# Editing a minibinder against a PTS sugar transporter subunit

How does a small helical protein cover a greasy patch bordered by positive charge? That was the problem posed by PTS sugar transporter subunit IIA from Thermoanaerobaculum. At this site, leucines and alanines on a helix and valines on a loop lie among arginines and a lysine. Burying nonpolar surface is generally favorable, but taking water away from a charge is costly unless something replaces it.

The target sequence, possibly one domain of the protein: MRLDHLLLPEHVLLDIPARTREEVLYFVAQALERSGLVNSAEDLVDHLLEREKLGATVVGHEAAIPHCKLPSLKQVVVAFARTQEPVPFGPEPKDRARFFFFVLSPPDEPAAHLQVLAEIARLLRDRDVEAGLAKVKTPQELLVLLAKRDNA

The starting 67-residue minibinder: SDEATARMANLLLDEATTDQMYDILIEYLEERPRPSDLDVARKLLARVTDPSQRRRVETLIRKIENQ

Structure prediction before any mutation:
Amino acid sequence: MRLDHLLLPEHVLLDIPARTREEVLYFVAQALERSGLVNSAEDLVDHLLEREKLGATVVGHEAAIPHCKLPSLKQVVVAFARTQEPVPFGPEPKDRARFFFFVLSPPDEPAAHLQVLAEIARLLRDRDVEAGLAKVKTPQELLVLLAKRDNA
Amino acid sequence: SDEATARMANLLLDEATTDQMYDILIEYLEERPRPSDLDVARKLLARVTDPSQRRRVETLIRKIENQ
């Protein structure tokens, strides 16, 4: 399953003014609530924060992958956010992120959940993709960037 | 299926390049250890160098083997 096929342009939030972990989560949760993909932004933030308690989702590359299981979902939902400035997103000073890939999954879809995480990891290994995350100016440019293949 | 899940866990392990990605995979496997996860857990043990991560993966493997 391809990330650029799962990600809707209205769920690509560029240059949001979030300064804290909770603010990042709320900006994205509210966009998903407005689209009707989640019933309650507050409930989603609670699930994401409970998952973060088990271990930070910062992954290097100035990126984080906030993720959780959400019982109300029928399929995997993804969103992307870029903040204006790096945001603390883990227990150590170096645990800062500016690029956020949200992955929300039904509890009974573990293979699909892991597949999306693996796709994000693959994309972050690509230096052109990594550099492009800071440079894209529109949701459509982001989707083009994320459509990149290793042997294009 | 458990086998499809194990294949996707292996895919994630193959793409992971940071200790933080290893943590995400470790935490996923710890949530519900399955016999089908034994191979990926052993590969993960070979990849991690942090002593705390190594202990977590060793514990995970023993839990799987005792099922």

Every structure and outcome here was computed, and none was measured. A script made each mutant from the best design so far, called the parent sequence. All edits were to the binder.

## Met8Leu, Glu15Gln and Glu27Tyr

On the binder's first helix, Met8 lay against the target's Ala111, Leu114 and Gln115, while Glu15 touched target Ala121 and Arg122 and formed a salt bridge with Arg125. Glu27, on the binder's second helix, paired with target Arg51.

Together, the edits were predicted to weaken binding greatly. The binder adopted a different pose, with Leu8 against target Val59, Ala121 and Leu124, Gln15 against target Leu114 and Leu117, and Tyr27 without a lasting partner. Removing acids that faced arginines may have hurt, though no edit was tested alone.

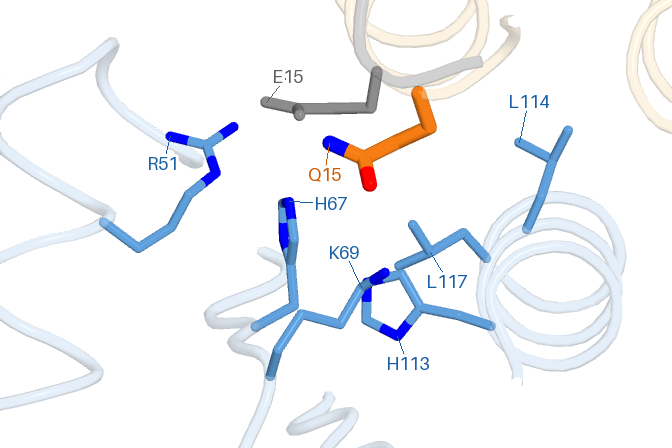
Glu15Gln near target Leu114 and Leu117, with the old binder overlaid on the new pose, the old side chain gray, the new one orange and target residues blue. In every panel, a dashed line is a polar contact in that particular model; a bond that most other predictions lack is treated as absent in the text.

## Met8Phe, Asp14Glu and Gln20Met

This mutant again replaced Met8, beside target Ala111, Leu114 and Gln115. It also changed Asp14, which grazed target Arg125 from the first helix, and Gln20, which rested on target Val58 and Val59 from the second.

Predicted binding weakened sharply. The binder could not be placed reliably, so no new contacts were available to explain the loss.

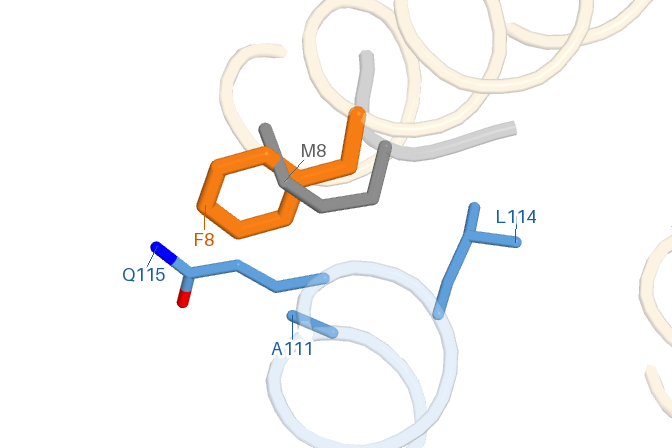
Met8Phe with target Ala111, Leu114 and Gln115.

## Tyr28Glu

Tyr28, on the binder's second helix, leaned against the target's Pro110, His113 and Leu114.

Glutamate here was predicted to strengthen binding, and the mutant became the parent sequence. Glu28 formed a salt bridge with target Lys69 and a hydrogen bond with His113, while touching His113, Leu114 and Leu117. It probably suited this mixed surface because its carboxylate could engage polar partners while its short carbon stem met the leucines.

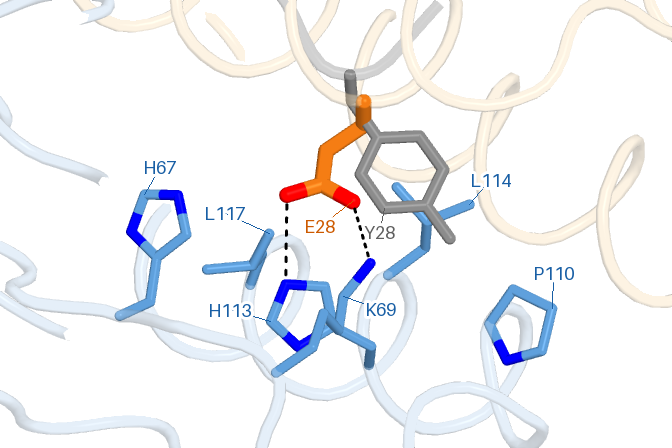
Tyr28Glu among target Lys69, Pro110, His113, Leu114 and Leu117.

## Leu11Met

Leu11 sat on the binder's first helix, against target Ala118.

Methionine, another nonpolar residue of similar size, was predicted to weaken binding greatly. The binder relocated, bringing Met11 to target Val59, Ile65 and His67. A flexible, unbranched chain may have covered the alanine less well, but the contacts did not explain so large an effect.

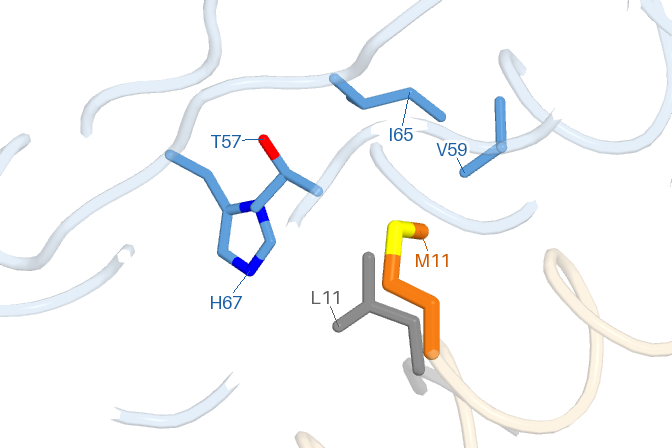
Leu11Met near target Val59, Ile65 and His67, with the old binder overlaid on the new pose.

## Glu28Thr

This edit replaced the second-helix glutamate that reached the target's Lys69 and His113.

The prediction was for much weaker binding. In a changed pose, Thr28 hydrogen-bonded to target Arg122 instead. Threonine is short and neutral, and presumably could not substitute for the acid's reach or its pairing with lysine.

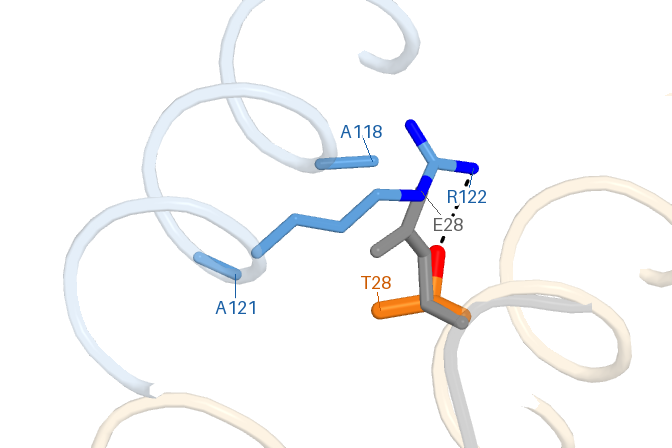
Glu28Thr near target Ala118, Ala121 and Arg122, with the old binder overlaid on the new pose.

## Leu12Arg, Met21Ala and Ile24Ala

Leu12, on the first helix, covered target Leu117 and Ala118. On the second, Met21 met target Val59 and Ile65, and Ile24 met target His67.

This combination was predicted to weaken binding severely, and the pose changed. Arg12 still touched target Leu117 and Ala118 but lay near the like charge of Arg125. Ala21 only brushed target Leu114, and Ala24 held no consistent contact. Lost nonpolar bulk and charge repulsion could both have contributed.

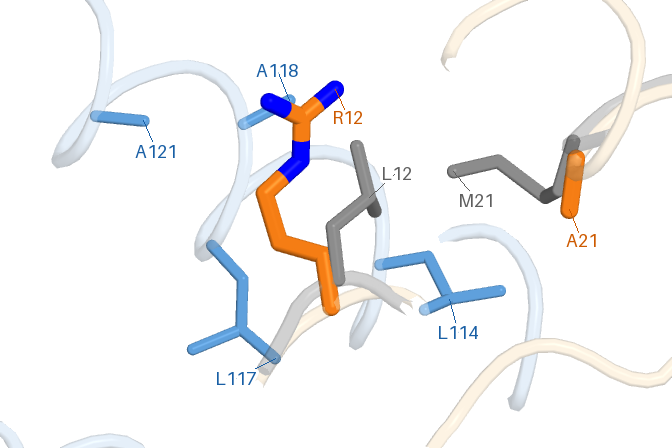
Leu12Arg and Met21Ala near target Leu114, Leu117 and Ala118, with the old binder overlaid on the new pose.

## Ala4Val, Thr5Val and Arg34Leu

Early in the first helix, Ala4 skimmed target Ala111 and Thr5 rested on target Pro110. Arg34, in a binder loop, lightly touched the same proline.

Modelled binding weakened greatly, and no dependable pose emerged. The cause, and each edit's share in it, remained unclear.

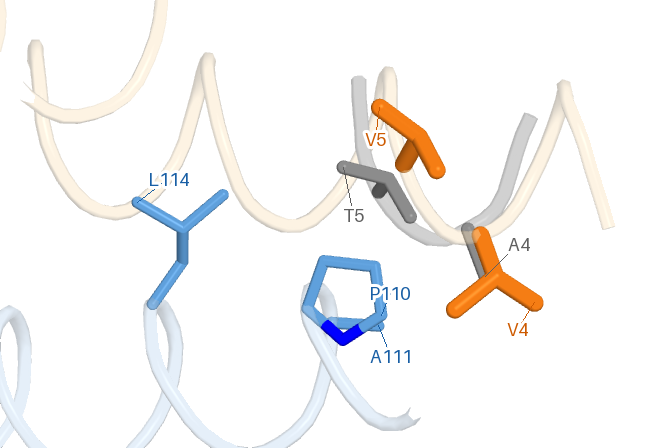
Thr5Val and Ala4Val near target Pro110, Ala111 and Leu114, with the mutant overlaid on the earlier pose.

## Ala9Arg, Thr18Ile and Ile24Thr

Ala9, on the first helix, just reached target Leu114. Thr18, in the loop that followed, hydrogen-bonded to the backbone of target Val59, and Ile24 lay against target His67.

These edits were predicted to weaken binding by a wide margin. With the binder repositioned, Arg9 approached target Arg125, Ile18 had no stable partner, and Thr24 touched target Leu114. Isoleucine's side chain cannot form hydrogen bonds and neighboring arginines tend to repel, so there was more than one plausible cause.

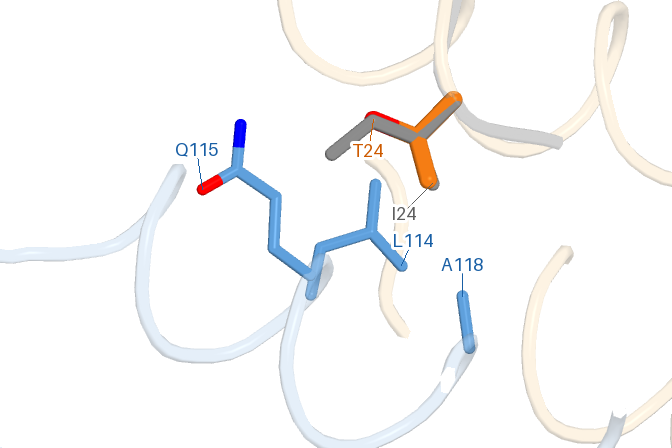
Ile24Thr near target Leu114, Gln115 and Ala118, with the old binder overlaid on the new pose.

## Glu15Ala, Ile24Ser and Glu28Leu

In the parent sequence, Glu15 paired with target Arg125, Ile24 covered target His67, and Glu28 engaged target Lys69 and His113.

Replacing all three was predicted to weaken binding greatly. In the resulting new pose, Ala15 grazed target Leu114 and Leu117, Ser24 grazed target Leu114 and Arg122, and Leu28 lay against target Arg122 and Arg125. The lost salt bridges likely mattered, although their effect could not be separated from that of losing the isoleucine.

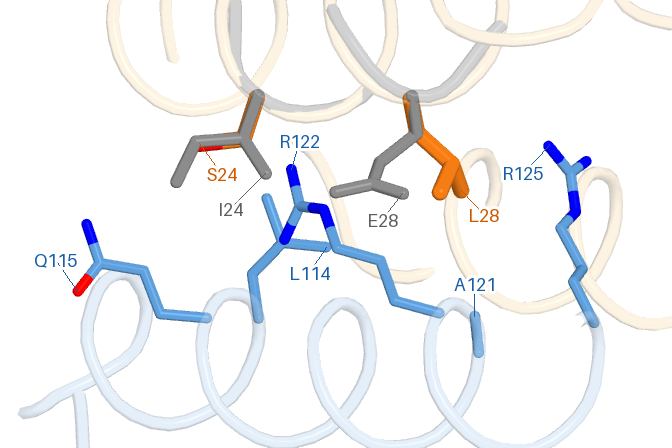
Glu28Leu and Ile24Ser near target Leu114, Arg122 and Arg125, with the old binder overlaid on the new pose.

## Glu27Asn, Glu28Arg and Arg34Leu

Glu27 now rested on target Leu54, next to Glu28 and its links to target Lys69 and His113. The binder's Arg34 made only glancing contact with target Pro110.

The mutant was predicted to weaken binding. The binder docked differently, with Arg28 touching target Ala118 and forming a salt bridge with Glu119, close to the positive Arg122. Asn27 had no lasting contact, and Leu34 brushed target Arg125. Reversing the charge that faced the lysine plausibly disfavored the old pose, though the other edits may have contributed.

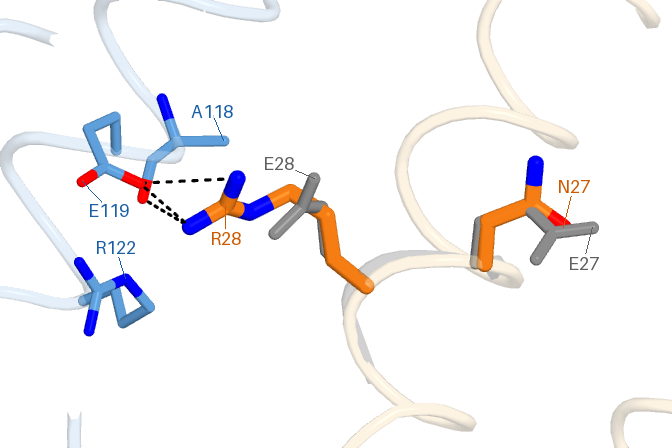
Glu28Arg and Glu27Asn with target Ala118, Glu119 and Arg122, the old binder overlaid on the new pose.

## Gln20Ile

Gln20, early in the second helix, lay across the target's loop residues Val58 and Val59.

Despite those greasy neighbors, isoleucine was predicted to weaken binding greatly. Ile20 kept only target Val59, and the binder shifted. Its Glu3 gained contact with target Ala111, and its Ala4 with target Pro110 and Ala111, but Thr5 left target Pro110 and Met8 lost target Ala111 and Gln115. A side chain branched close to the backbone may have fitted this loop less well than slender glutamine.

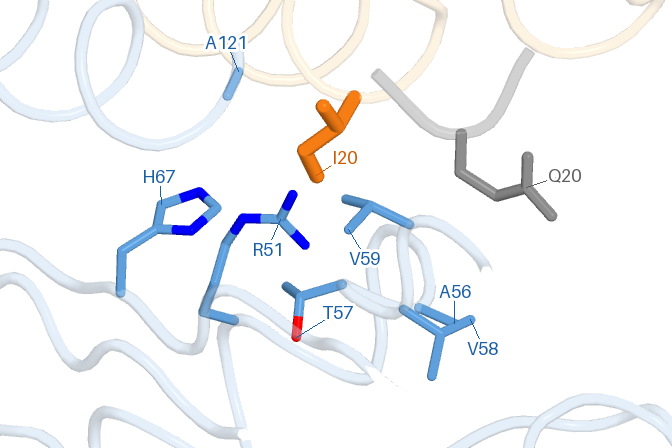
Gln20Ile with target Thr57, Val58, Val59 and His67.

## Thr5Ser

Thr5, on the first helix, touched target Pro110. Serine keeps its hydroxyl but lacks its methyl group.

Predicted binding became far weaker. The binder took another pose, with a backbone hydrogen bond joining Ser5 and target Arg125. The methyl may have helped seat the helix on the proline, though that hardly explained the size of the loss.

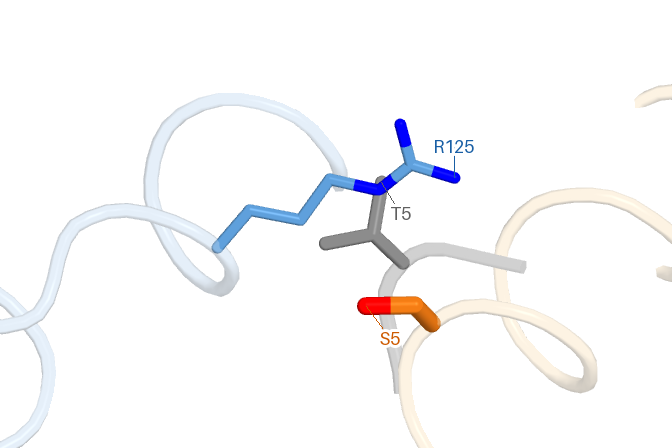
Thr5Ser beside target Arg125, with the old binder overlaid on the new pose.

## Leu12Phe

From the binder's first helix, Leu12 faced target Leu117 and Ala118.

Phenylalanine was predicted to strengthen binding and joined Glu28 in the parent sequence. Phe12 kept those contacts and reached target Ala121, which the binder's Met21 now touched as well. The small alanines probably left room that a broad ring filled better than leucine.

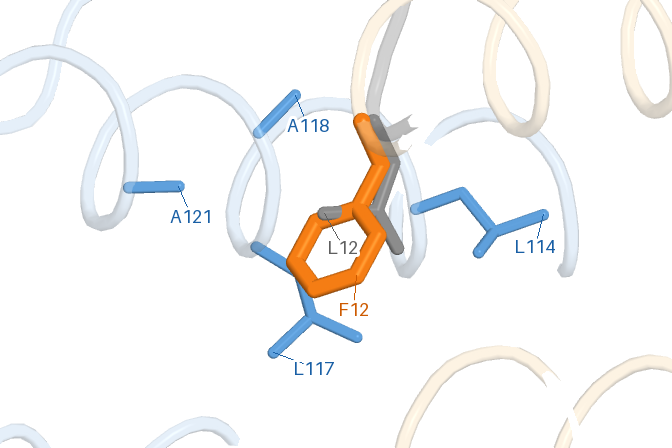
Leu12Phe with target Leu114, Leu117, Ala118 and Ala121.

## Glu27Arg

In the updated parent sequence, Glu27 on the second helix lay against target Arg51 and Leu54.

Reversing its charge was predicted to leave binding about the same, and the edit was not kept. Arg27 touched target Leu54 and hydrogen-bonded to its backbone, but sat near the positive Arg51. Elsewhere, the binder's Thr5 picked up target Ala111. The new contacts may have roughly offset the repulsion.

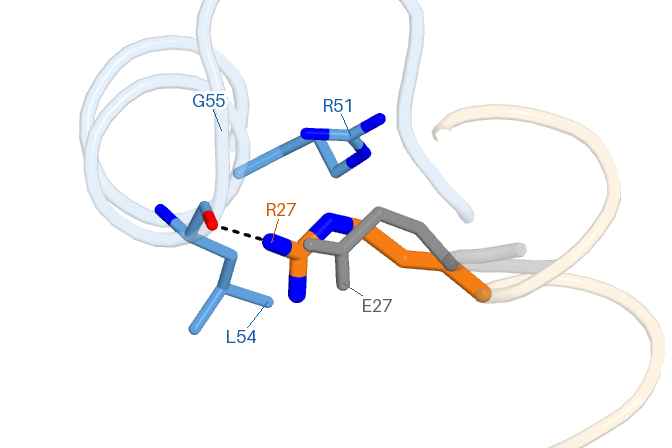
Glu27Arg with target Arg51, Leu54 and Gly55.

## Thr18Asn, Met21Tyr and Glu27Ile

The loop residue Thr18 touched target Val59 and hydrogen-bonded to its backbone. On the second helix, Met21 met target Val59 and Ala121, and Glu27 met target Arg51 and Leu54.

The trio was predicted to strengthen binding, and all three edits were carried forward. Asn18 preserved the backbone hydrogen bond, and Tyr21 and Ile27 kept their predecessors' partners, although Phe12 lost touch with target Ala121. The ring and the nonpolar isoleucine may have covered the same surfaces more fully, but the contacts showed no clear cause, and no single edit could take the credit.

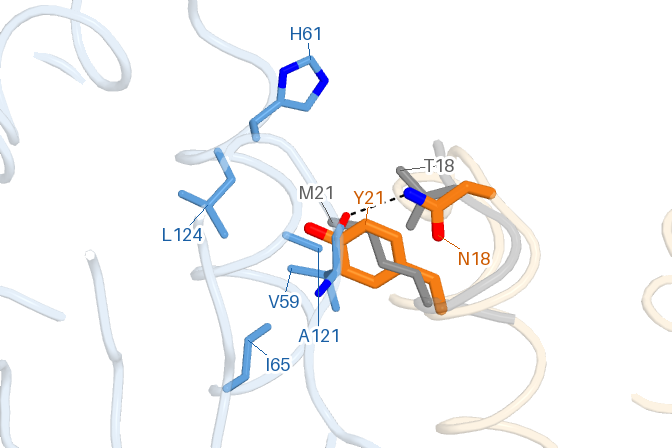
Met21Tyr and Thr18Asn with target Val59, Ile65, Ala121 and Leu124.

## Leu11Phe

This mutant returned to Leu11, the first-helix residue resting on target Ala118.

Predicted binding was essentially unchanged, so leucine stayed. Phe11 kept target Ala118 and extended to Glu119 and Arg122. Those charged neighbors perhaps offered a nonpolar ring little reward. Since methionine had fared poorly here in an earlier parent sequence, shape may have mattered more than greasiness alone.

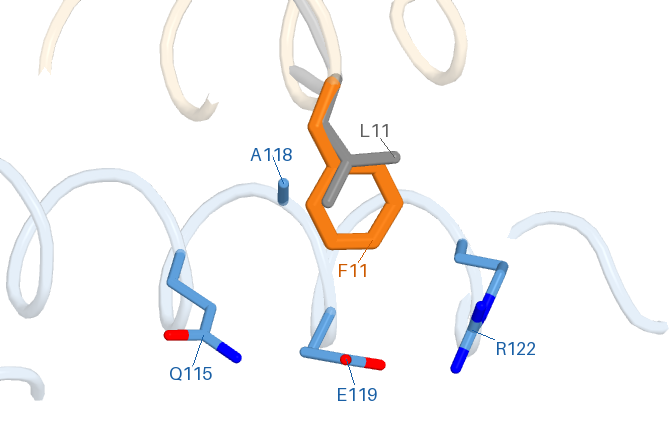
Leu11Phe with target Gln115, Ala118, Glu119 and Arg122.

## The final design

The best design carried Leu12Phe, Thr18Asn, Met21Tyr, Glu27Ile and Tyr28Glu. It had a confidently modelled interface and was predicted to bind far more strongly than the starting design.

Its sequence: SDEATARMANLFLDEATNDQYYDILIIELEERPRPSDLDVARKLLARVTDPSQRRRVETLIRKIENQ

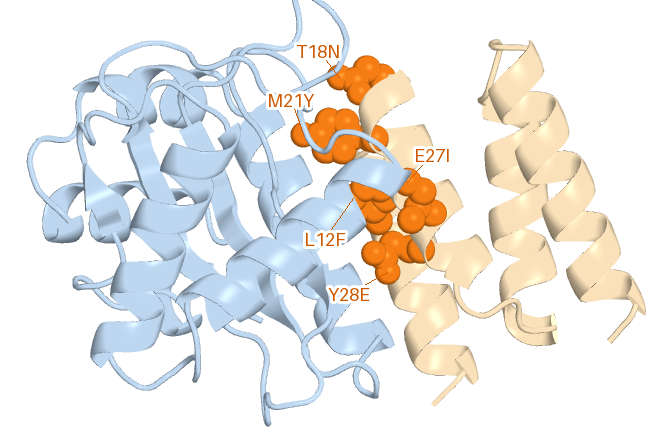
The final complex, with the target pale blue, the binder pale orange and side chains that differ from the start as orange spheres.

## What this target wants from a binder

The predictions favored nonpolar cover for the target helix running through Leu114, Leu117 and Ala118. The binder supplied it with Met8, leucine or phenylalanine at position 11, and phenylalanine in preference to leucine at 12, while Thr5 sat on target Pro110.

Around that patch, they favored acids facing the target's bases. The clearest case was binder Glu28, reaching target Lys69 and His113. Binder Glu15 paired with target Arg125 and binder Glu31 with target Lys69, though neither was tested alone.

Near the target's Val59 loop, the favored design had a hydrogen-bonding side chain at 18, glutamine at 20 and a bulky residue at 21, with Ile24 covering target His67. Binder position 27 seemed more tolerant, accepting glutamate, arginine or, alongside other edits, isoleucine.

The predictions disfavored giving up the acid at 28, as well as combinations that trimmed nonpolar side chains while adding arginine to the first helix. Even the modest edits Thr5Ser, Leu11Met and Gln20Ile moved the binder and greatly weakened predicted binding, suggesting that this site asks for a close match in shape as well as chemistry.